Engineer: The target is a bacterial protein with a putative restriction endonuclease domain: MAYFDVAPDLVVEVLSPDDRAVDLNQKLREYFEIGVHLVWVADPEARVVSAYRSLTDIREFDASATLPGDDVLPGFEVAVGSLFEE

The starting binder is a nanobody: QVQLQESGGGLVQAGGSLRLSCTTSGLTSILSVISWFRQAPGEEREFVGAINIKLGLTDYADSVKGRFTISRDNAKNTFYLQMNSLKTEDTAVYYCAARDKSSYRGRYAVNYWGQGTQVTVSS

Where do they meet?

Analyst: All structures and binding effects here are predictions from modelled interfaces, not measurements. Numbering is sequential along each chain, not an antibody scheme. The binder's CDR2 loop lies against the target's helical Leu24, Asn25, Leu28 and Arg29, and joins CDR1 at the target's Leu55–Thr56 loop. CDR3 follows the target strand from Asp57 to Glu60, making backbone hydrogen bonds and salt bridges.

Engineer: What does proline in place of the binder's Tyr104 do?

Analyst: Predicted binding hardly changes, so the parent sequence, our best so far, stays. This CDR3 tyrosine rests on target Ala51, Arg53 and Arg59, while proline only grazes Arg59. That packing seems dispensable.

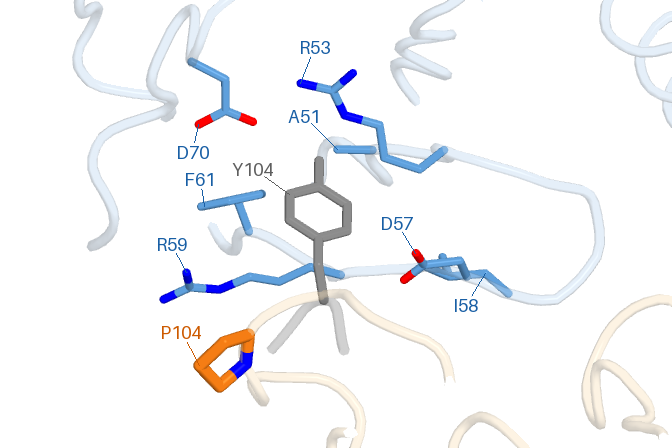
Proline (orange) in place of Tyr104 (gray), with target residues including Ala51, Arg53 and Arg59 in blue. Dashes in these pictures mark polar contacts in a single prediction; a bond that most other predictions lack is treated as absent in the text.

Engineer: And phenylalanine in place of Arg105?

Analyst: That design is expected to be a far stronger binder and becomes the parent sequence. Arginine offers a backbone hydrogen bond to target Asp57, whereas phenylalanine nestles against target Ala51, Arg53, Asp57, Ile58 and Arg59. The ring probably covers the nonpolar parts of these residues, including the arginine stems. Binder Val33 also gains contact with target Ile58, and binder Ser103 a backbone hydrogen bond to target Arg59.

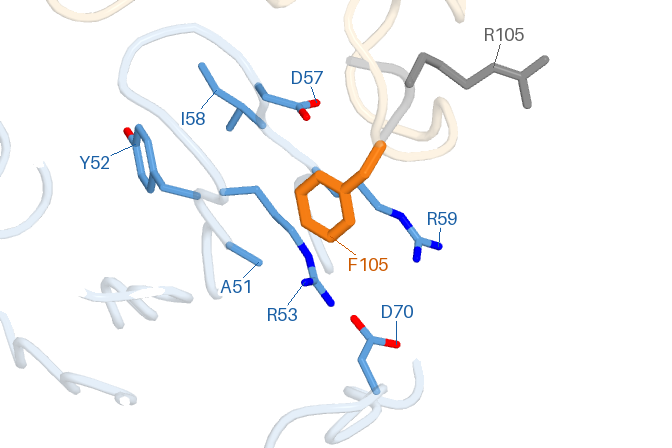
Phenylalanine in place of Arg105, with target Ala51, Arg53 and Asp57 to Arg59.

Engineer: What about isoleucine in place of Phe105?

Analyst: It is expected to hurt badly. Isoleucine holds none of the ring's contacts steadily, suggesting that hydrophobicity without the flat aromatic shape is insufficient.

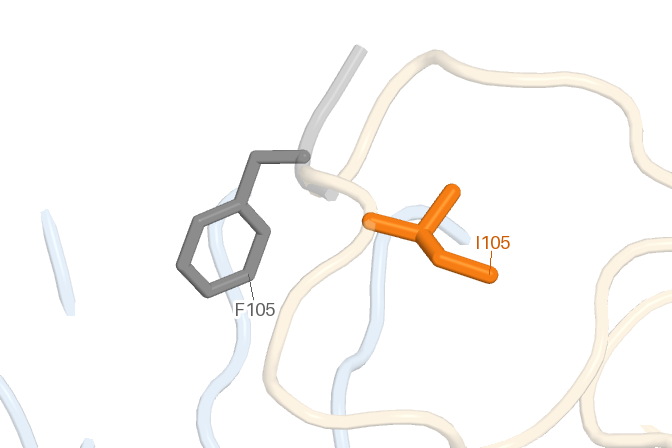
Isoleucine in place of Phe105, with the earlier binder overlaid on the new pose.

Engineer: Phenylalanine in place of Tyr104?

Analyst: The model sees little difference. Either ring now only brushes target Arg59, so the hydroxyl appears unimportant.

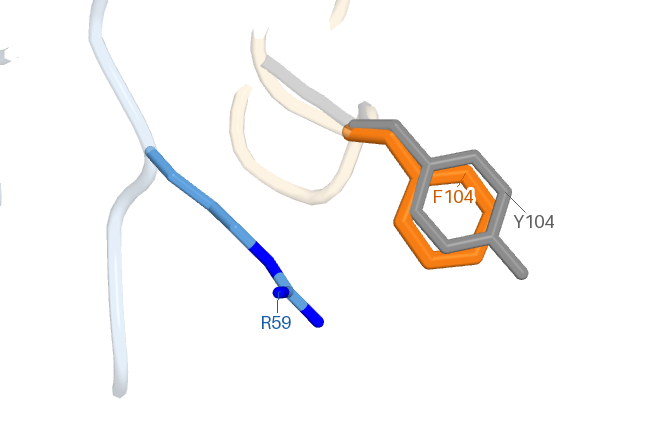
Phenylalanine in place of Tyr104, beside target Arg59.

Engineer: In CDR2, how does asparagine in place of Asp59 fare?

Analyst: It is less likely to bind, by the model. Both side chains just reach target Thr56, and binder Arg99 gains a hydrogen bond to the backbone of target Ile58. Losing the negative charge may matter, but the contacts don't explain the decline.

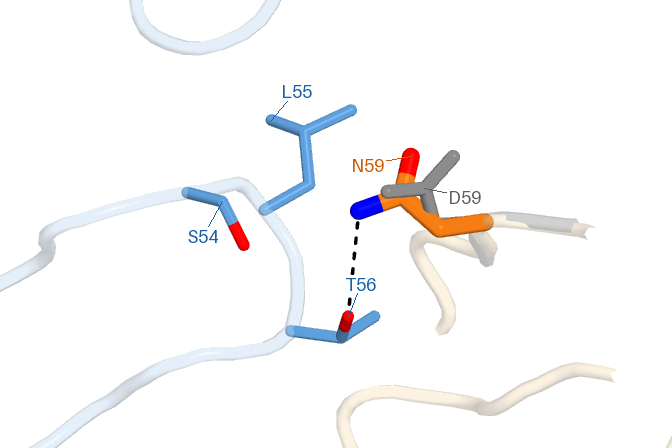
Asparagine in place of Asp59, with target Ser54, Leu55 and Thr56.

Engineer: Glutamine in place of Phe105?

Analyst: A weaker binder is expected. The ring's packing gives way to a backbone hydrogen bond to target Asp57, and the binder's Val33 and Ser103 lose the contacts that came with it. Gains elsewhere, including a salt bridge from binder Lys101 to target Glu60, apparently cannot compensate.

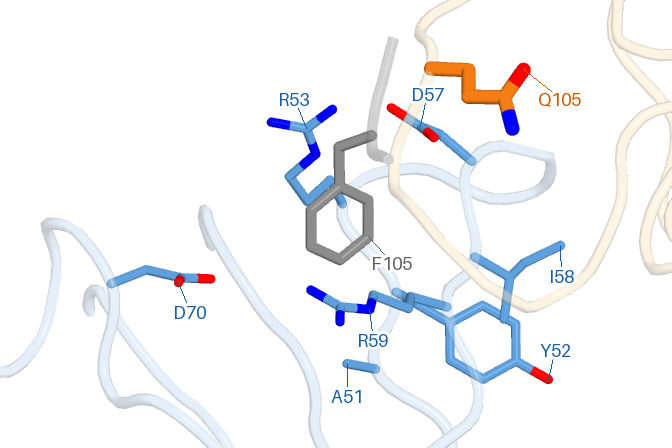
Glutamine in place of Phe105, with target Ala51, Arg53 and Asp57 to Arg59.

Engineer: Over in CDR1, isoleucine in place of Ser32?

Analyst: The prediction is about level. Isoleucine settles against target Ile58, which serine only skims, and binder Asp59 leans on target Thr56. However, binder Lys101 loses its backbone hydrogen bond with target Glu60, perhaps cancelling those gains.

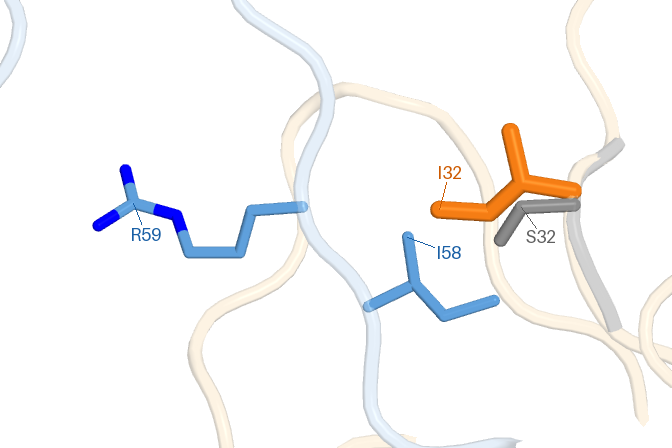
Isoleucine in place of Ser32, with target Ile58 and Arg59.

Engineer: What happens with valine in place of Gly106?

Analyst: Binding is far less likely, by the model. This CDR3 glycine makes a backbone hydrogen bond to target Asp57. Valine may crowd the site or distort the loop, but the design cannot be placed reliably, so its contacts are unknown.

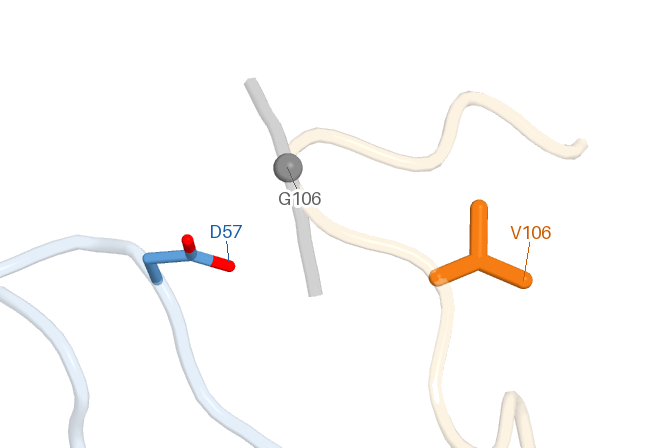
Valine in place of Gly106, overlaid on the earlier pose beside target Asp57.

Engineer: Isoleucine in place of Val33?

Analyst: This CDR1 swap is expected to hurt. Both residues sit against target Thr56 and Ile58, so the contacts give no clear reason. The extra bulk may fit less well.

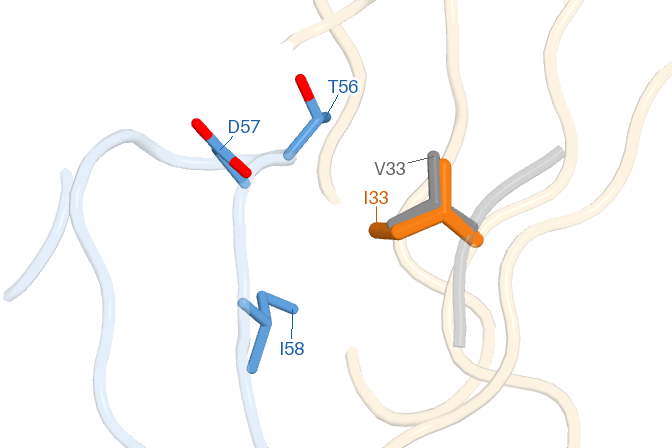
Isoleucine in place of Val33, with target Thr56, Asp57 and Ile58.

Engineer: And alanine in place of Ser32?

Analyst: It is expected to be neutral. Alanine touches target Ile58 as lightly as serine does, so the hydroxyl seems to add little.

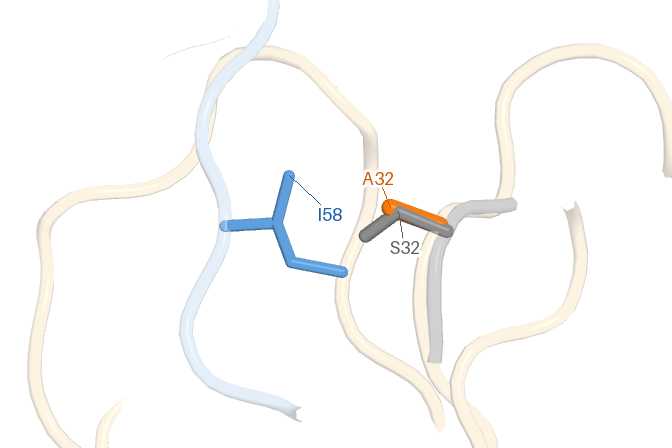
Alanine in place of Ser32, beside target Ile58.

Engineer: How about asparagine in place of Ala109?

Analyst: The swap is expected to help, and this design becomes the parent sequence. Neither residue at this CDR3 position has a lasting target contact. Elsewhere, binder Phe105 adds packing against target Tyr52 and binder Asp59 against target Thr56, while binder Ser103 loses its hydrogen bond to target Arg59. The benefit is probably indirect, through loop shape.

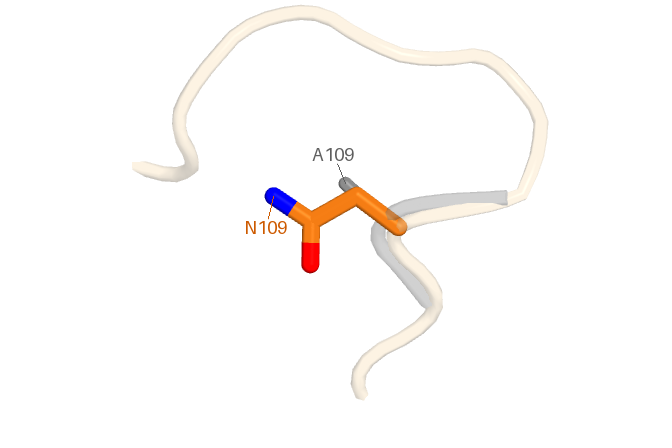
Asparagine in place of the binder's Ala109.

Engineer: Valine in place of Ser103?

Analyst: That is expected to be a weaker binder. Both residues only graze target Ile58 and Arg59, leaving the drop unexplained by contacts.

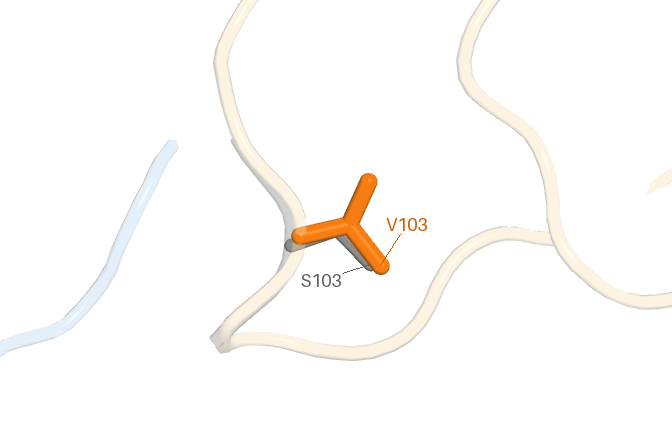
Valine in place of the binder's Ser103.

Engineer: Asparagine in place of Tyr104?

Analyst: It is about as likely to bind, by the model. Packing against target Arg59 is traded for a hydrogen bond to it, apparently an even exchange.

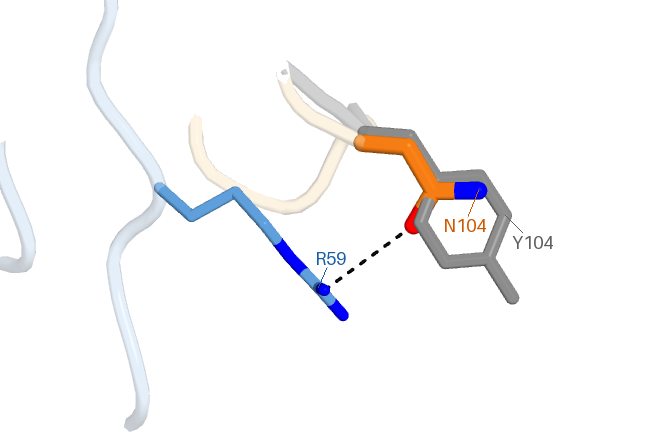
Asparagine in place of Tyr104, beside target Arg59.

Engineer: What does lysine in place of Arg107 do?

Analyst: No real change is predicted. Both keep a positive charge in CDR3 and make only glancing contact with target Asp57.

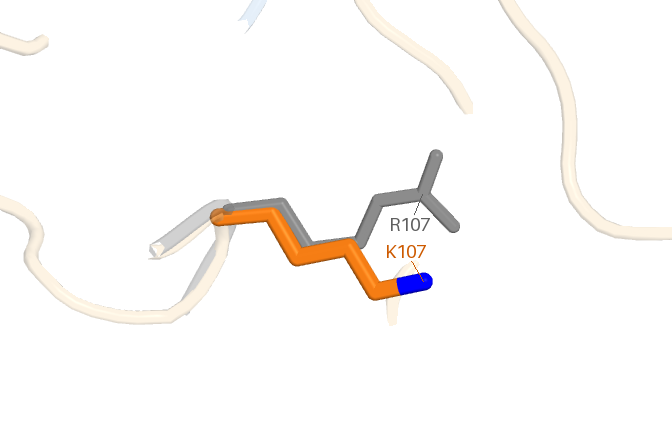
Lysine in place of the binder's Arg107.

Engineer: Proline in place of Leu57, in CDR2?

Analyst: The model makes binding less likely. Leucine spans target Asn25, Leu28, Arg29 and Leu55, while proline keeps only Asn25 and Leu55. Its compact ring probably cannot reach across the helix face.

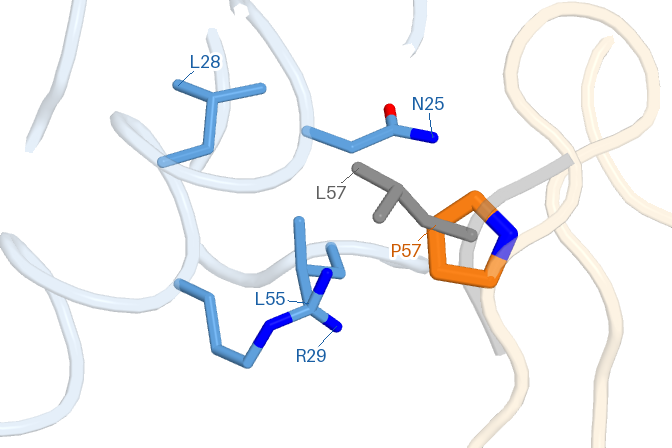
Proline in place of Leu57, with target Asn25, Leu28, Arg29 and Leu55.

Engineer: Asparagine in place of Phe105?

Analyst: A much weaker binder is expected. A backbone hydrogen bond to target Asp57 replaces all the ring's packing. Binder Arg99 also loses its salt bridge to that aspartate, and binder Val33 its contact with target Ile58. Binder Tyr104 takes up target Ala51, Arg53 and Asp57, but seems a poor substitute.

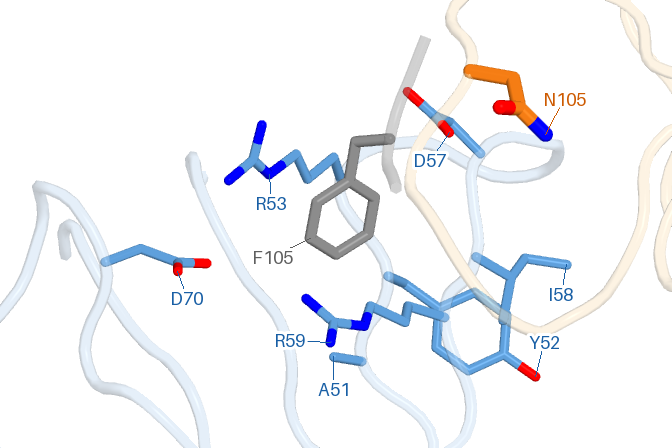
Asparagine in place of Phe105, with target Ala51 to Arg53 and Asp57 to Arg59.

Engineer: And lysine in place of Ser103?

Analyst: It is expected to hurt. Of serine's faint contacts with target Ile58 and Arg59, lysine keeps only the latter, though binder Lys101 gains a salt bridge to target Glu60. Since valine also fares worse, the loop may prefer a small residue here.

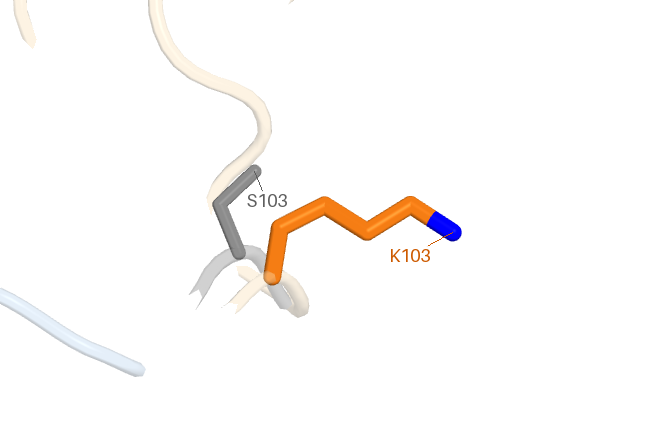
Lysine in place of the binder's Ser103.

Engineer: Which design comes out best overall?

Analyst: The one with phenylalanine in place of Arg105 and asparagine in place of Ala109. It is expected to be a far stronger binder than the start, with moderate confidence in the modelled interface. Its sequence is: QVQLQESGGGLVQAGGSLRLSCTTSGLTSILSVISWFRQAPGEEREFVGAINIKLGLTDYADSVKGRFTISRDNAKNTFYLQMNSLKTEDTAVYYCAARDKSSYFGRYNVNYWGQGTQVTVSS

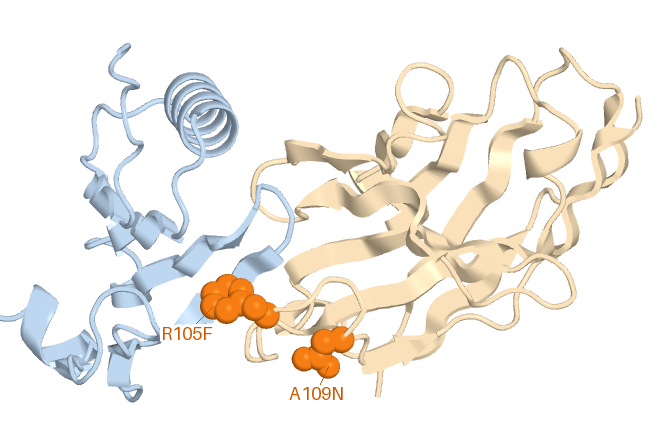
The whole complex, with the target pale blue, the binder pale orange, and binder Phe105 and Asn109 as orange spheres.

Engineer: So what does this target want from a binder?

Analyst: Above all, the predictions favor an aromatic ring, the binder's Phe105, across the target strands at Ala51 to Arg53 and Asp57 to Arg59. They also favor the binder's tiny Gly106 beside target Asp57, its compact Val33 against target Thr56 and Ile58, and its longer, hydrophobic Leu57 on the helix. Binder Asn109, Ser103 and Asp59 are preferred for less clear reasons.

The best design also keeps binder Arg99's salt bridge to target Asp57, binder Lys101's backbone pairing with target Glu60, and the contacts of binder Asn52 and Leu55, though no swap tests these directly. Binder positions 32, 104 and 107 tolerate the swaps tried, without gain. The predictions argue against isoleucine or polar amides at binder position 105, added bulk at 33, 103 or 106, proline at 57 and asparagine at 59.